The binder covered a patch of a PTS EIIA type-1 domain-containing protein where leucine, phenylalanine, valine and histidine side chains lay among acidic loops. Every structure here was predicted, and computation rather than experiment decided whether a mutation helped, hurt or left binding alone.

Target sequence: MIFGKFKAKKVENYNICSPIKGSVIDITKTNDPLFKEEALGKGVGIIAEENTLVSPVNGVIKTFFPTKHAIGITTDDGVDILIHVGIDTVELNGKYFNALKEQGDKVKQGDKLLEVDFDGVKESGYDATVLFVVTNSQEYSSVKSCEGNKTITDTIIEIHK

Starting minibinder, 83 residues: MKTTVEKLADELKEALDEIEKNPDEESKKKFKNMSPEAKEILEERVEEALKKGNKLILLDIAEIIAAFGGFEEIRKIIKEVMK

Each round mutated the template, meaning the best design so far.

In round 1, L56A+I74M made the design more likely to bind, by the model. On binder helix 4, L56 had rested against target V90, E91 and N93, and the smaller alanine gave up only N93. Binder position 74 had no lasting contact before or after. Neither mutation was tested alone, and both entered the template.

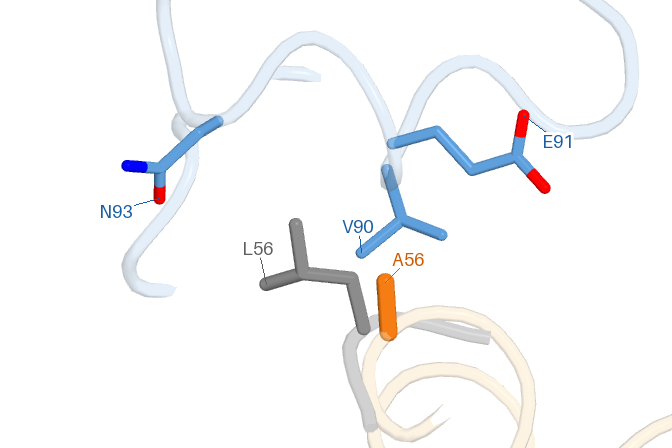
L56A is shown with the old side chain gray, the new one orange, and target V90, E91 and N93 blue. Here and below, any dashes link polar atoms that lie close in one sampled model; some don't hold up in repeat predictions, and the text doesn't count them.

Round 2 tried I41V+R45I+N54D, and predicted binding became far less likely. Binder R45, on helix 3, had formed salt bridges with target D32 and D88, whereas isoleucine only met target L34. Binder N54 had hydrogen-bonded to target E91, but aspartate placed a negative charge near it and D88, probably causing repulsion. The pose shifted, and binder V41 lost target P33 and L34.

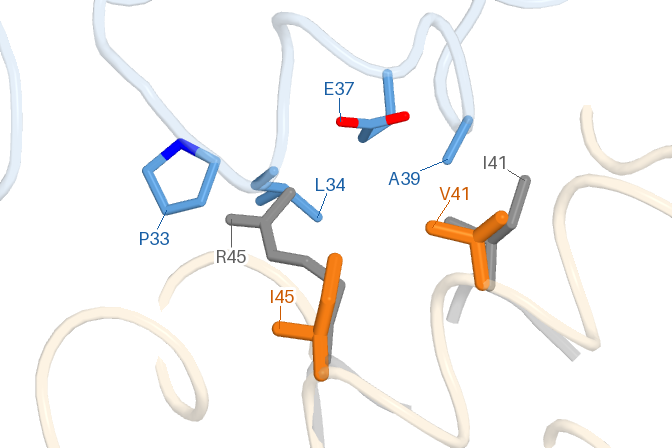
I41V+R45I appears near target P33, L34, E37 and A39, with the old binder laid onto the new pose.

L42K+I64W, in round 3, was modelled as far less likely to bind. Binder L42 had covered target L34, and binder I64 had met target L40 and F65. The variant could not be placed reliably, so it remained an inference that charge or extra bulk suited this nonpolar patch poorly.

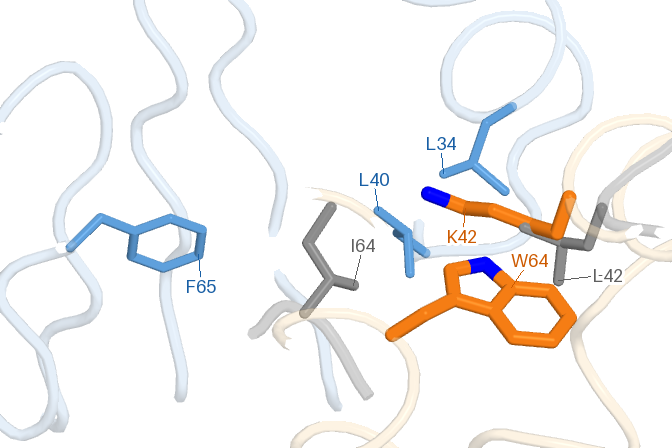
L42K+I64W is laid onto the earlier pose beside target L34, L40 and F65.

With L42Y+I57N in round 4, the model again found binding far less likely. No dependable pose emerged. Tyrosine may have crowded target L34, or asparagine may have failed to replace the packing of binder I57 against target D88 and E91.

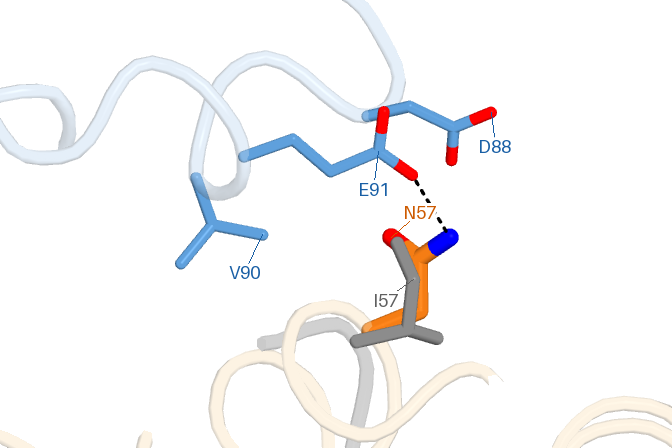
I57N is shown with target D88, V90 and E91.

Round 5 introduced K29I+F31S+R75K, which lowered the predicted likelihood of binding. Binder R75, on helix 5, had hydrogen-bonded to target T63, while lysine merely grazed target Q103. Binder position 29 only brushed target E139 either way. Position 31 had no stable target contact, though serine might have loosened the binder's own fold.

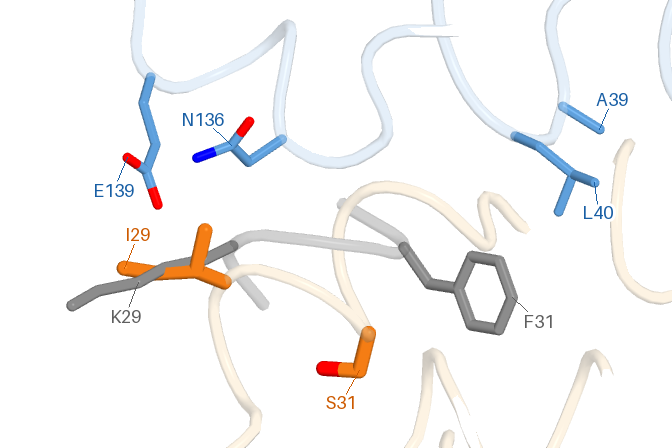
K29I+F31S is shown with target A39, L40, N136 and E139.

I19M+E37R+E63V followed in round 6 and was computed to be more likely to bind. Binder R37 formed a salt bridge with target E37, where glutamate had made no lasting contact. Binder V63 lay against target F65 and H69 instead of F65 and P66, while binder M19 stayed off the interface. Shedding negative charge plausibly suited this acidic target, although the pose also moved. All three mutations were kept.

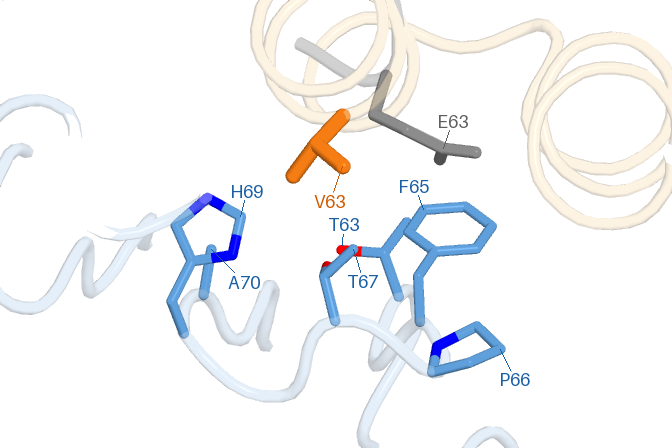
E63V is shown among target T63, F65, P66 and H69.

After K30R+R75A in round 7, the design was about as likely to bind, by the model. Binder K30's hydrogen bond to target T74 and salt bridge to target D80 disappeared, as did binder R75's faint touch on target F65 and Q103. These contacts seemed dispensable, and the template stayed unchanged.

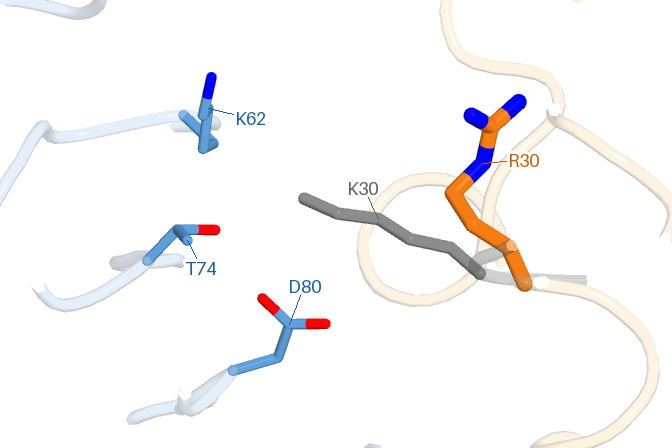
K30R is shown with target K62, T74 and D80.

Round 8 made the reversions R37E+A56L, leaving the design far less likely to bind in the prediction. The salt bridge to target E37 vanished, and binder L56 met target E91 and N93 but not V90. This agreed with rounds 1 and 6 without separating the value of the charge from that of the small side chain.

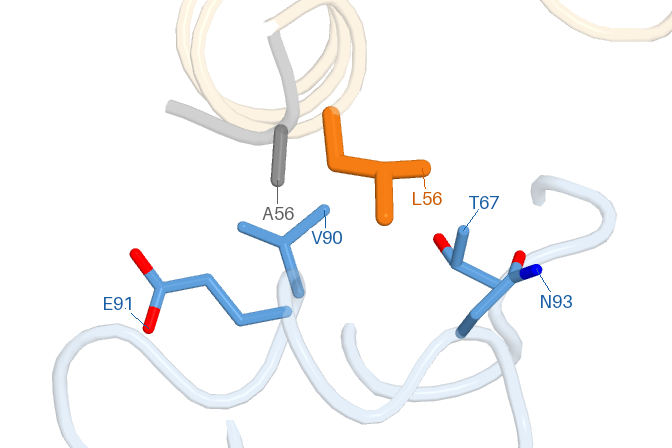
A56L is shown with target T67, V90, E91 and N93.

The model rated E26D+I64L, in round 9, far less likely to bind. Shortening binder E26 cost its salt bridge to target K62. Binder L64 touched target F35 and L40 instead of L34 and L40, and the pose shifted. Reach or branching apparently mattered even with charge and hydrophobicity preserved.

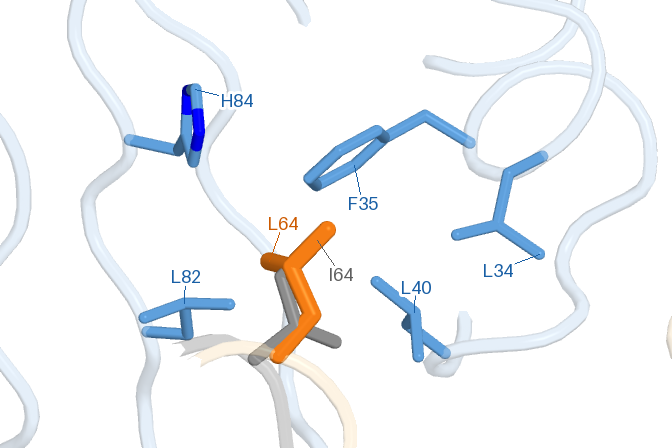
I64L is shown among target L34, F35, L40, L82 and H84.

In round 10, N33R+F71E raised the computed likelihood of binding. On helix 2, binder R33 stayed against target N136 and replaced a hydrogen bond to target E139 with salt bridges to D80 and E139, a reasonable fit for a long, positive side chain. Binder E71 retained target T63 but lost phenylalanine's contacts with F65 and Q103. Both mutations joined the template.

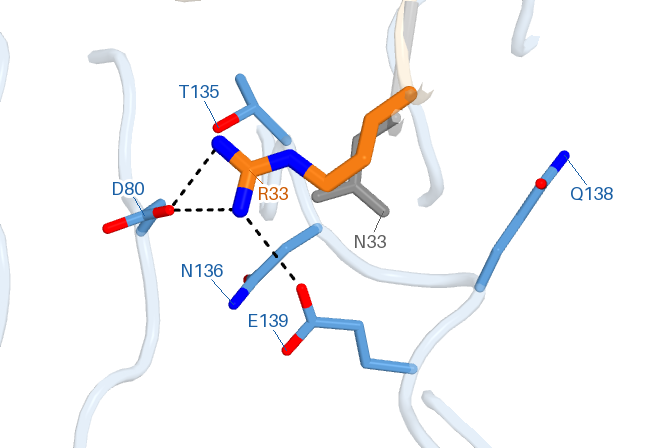
N33R is shown with target D80, N136 and E139.

Round 11 tested S35Y+A38M, which was predicted to be less likely to bind. Binder S35, in a loop, had hydrogen-bonded to the backbone of target A39, and tyrosine made no lasting contact. Binder M38 reached target L40 instead of A39. This close approach probably suited small side chains.

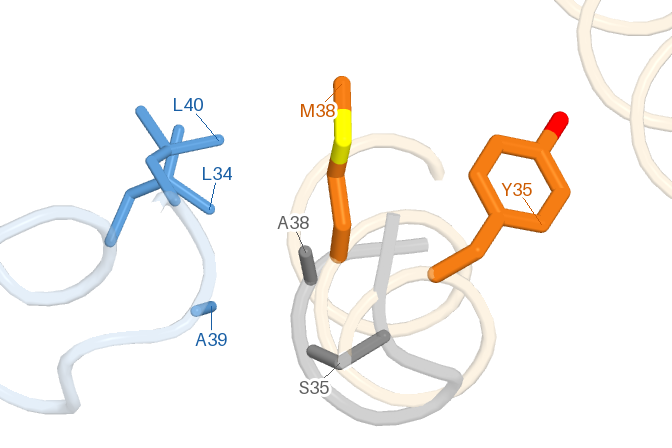
S35Y+A38M is shown with target L34, A39 and L40.

A38I+R45K+F68I made modelled binding far less likely in round 12. Binder K45 paired with target D88, giving up arginine's hold on D32 and L34. Binder I68 kept target L40 but missed T135. Binder I38 still met target A39, but binder S35 lost its hydrogen bond there. Any of these losses could have contributed.

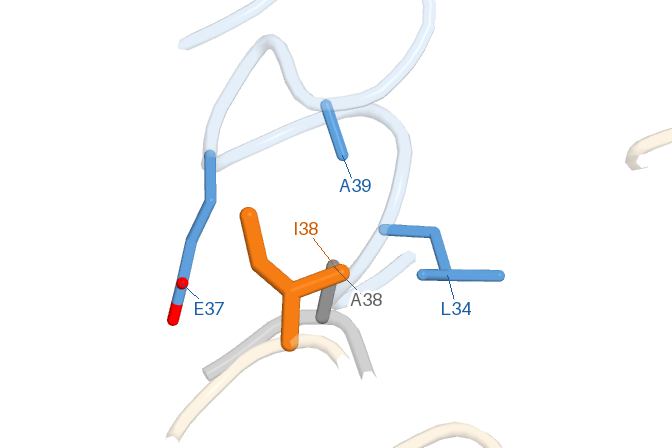
A38I appears near target L34, E37 and A39, with the old binder laid onto the new pose.

Round 13 brought I57K+R75Q and left predicted binding about equally likely. Binder K57 traded packing on target D88 and E91 for a salt bridge to D88. Binder Q75 preserved contacts with target F65 and Q103 and added a hydrogen bond to the F64 backbone. Losses elsewhere, including binder N54's bond to target E91, may have offset the gains. Neither mutation was kept.

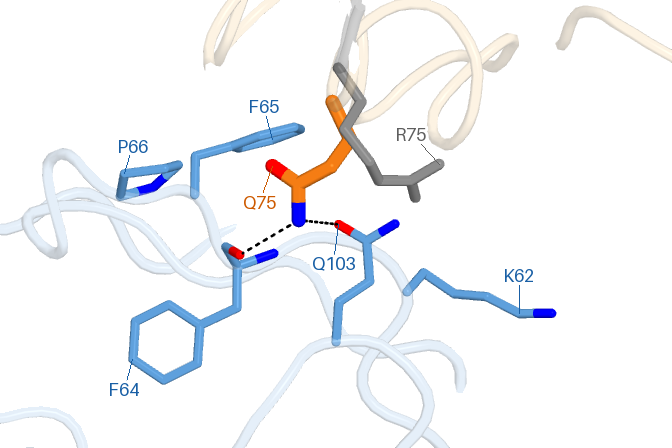
R75Q is shown with target F64, F65 and Q103.

For S35V+F68W in round 14, binding was computed to be far less likely. The pose was too uncertain to interpret. Valine lacked the hydroxyl that serine had offered target A39, and tryptophan may have been too large for the site at target L40 and T135.

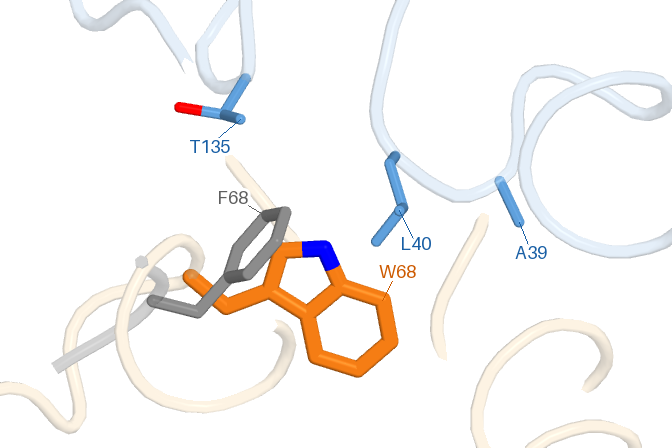
F68W is shown with target A39, L40 and T135.

Round 15 combined R37E+V63I+M82E, giving a design less likely to bind, by the model. The salt bridge to target E37 was lost again, and binder I63 kept target F65 but not H69. Binder M82 had rested on target P66 and T67, whereas glutamate only skimmed P66, perhaps a poor partner for its nonpolar ring.

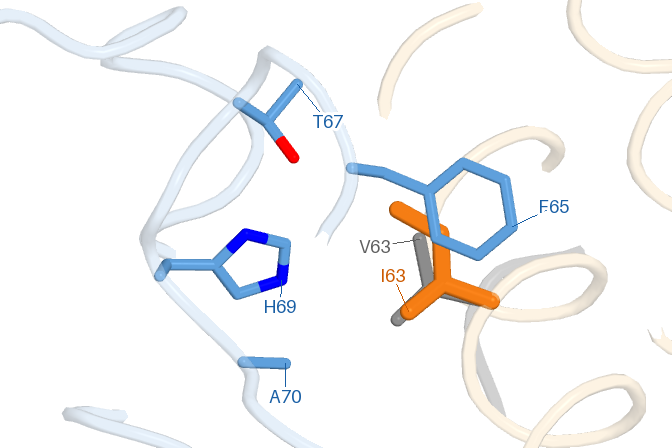
V63I is shown with target F65, T67, H69 and A70.

I57K+I64S, in round 16, was judged computationally far less likely to bind. Binder K57 again paired with target D88, while the small, polar S64 scarcely reached target L34 and L40. Since I57K had been tolerated in round 13, albeit with another partner, lost packing at binder position 64 was the likelier cause.

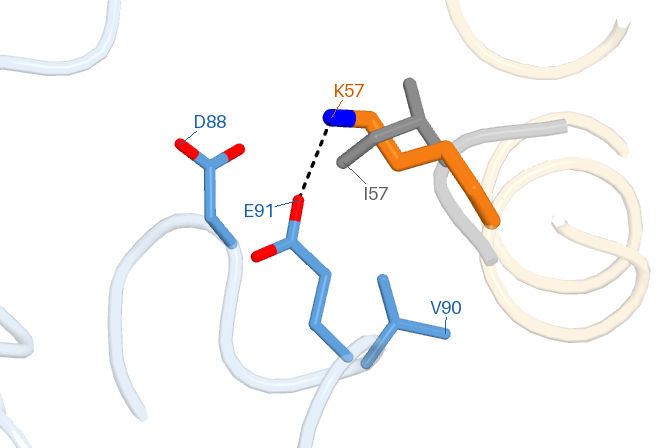
I57K is shown with target D88, V90 and E91.

In round 17, D60N+V63F reduced the modelled likelihood of binding. Binder N60 kept the hydrogen bonds to target H69 and H84 but lacked aspartate's charge and its packing on H84. Binder F63 spread over target T63, F65, A70, I71 and L82, while binder A66 and R75 lost their packing on F65. The ring may have gained contacts at its neighbours' expense.

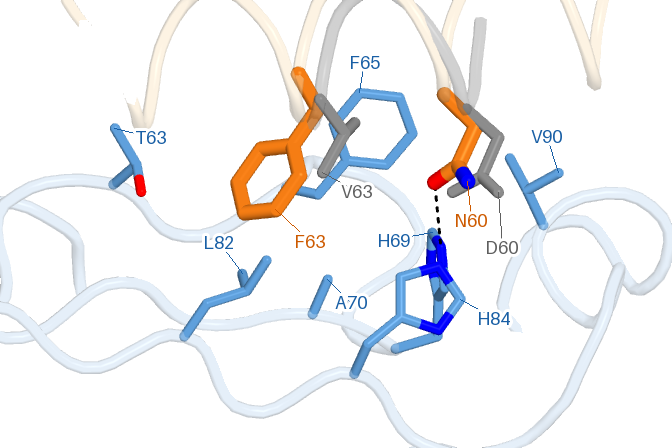
D60N+V63F is shown among target T63, F65, H69, L82 and H84.

The best design was the round 10 template, carrying I19M+N33R+E37R+L56A+E63V+F71E+I74M. By the model, it was far more likely to bind than the start, and its interface was predicted with confidence.

Final sequence: MKTTVEKLADELKEALDEMEKNPDEESKKKFKRMSPRAKEILEERVEEALKKGNKAILLDIAVIIAAFGGEEEMRKIIKEVMK

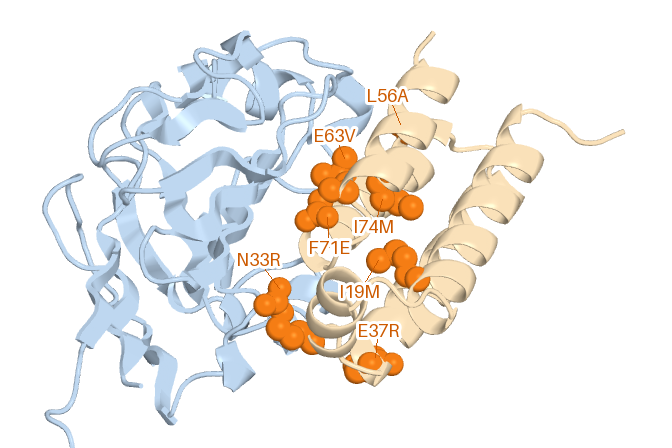
The final complex shows the target in pale blue and the binder in pale orange, with side chains that differ from the start as orange spheres.

The predictions favored a closely fitted nonpolar center, with binder I41, L42, I64 and F68 covering target L34 and L40, binder V63 against target F65, and binder M82 on target P66. Beside it, they favored binder D60 facing target H69 and H84, and a neutral N54 facing target E91. Arginines suited the acidic rim: binder R33 for target D80 and E139, R37 for target E37, and R45 for target D32. Small residues suited the close approaches, with binder S35 and A38 at target A39, and binder A56 at target V90.

Because mutations came in groups, these preferences remained inferences. The predictions argued for avoiding acids at binder positions 37 and 54, extra bulk at 35, 38, 56 and 63, and replacements for L42, I64 or F68, since even variants with similar hydrophobic residues at 64 or 68 fared poorly.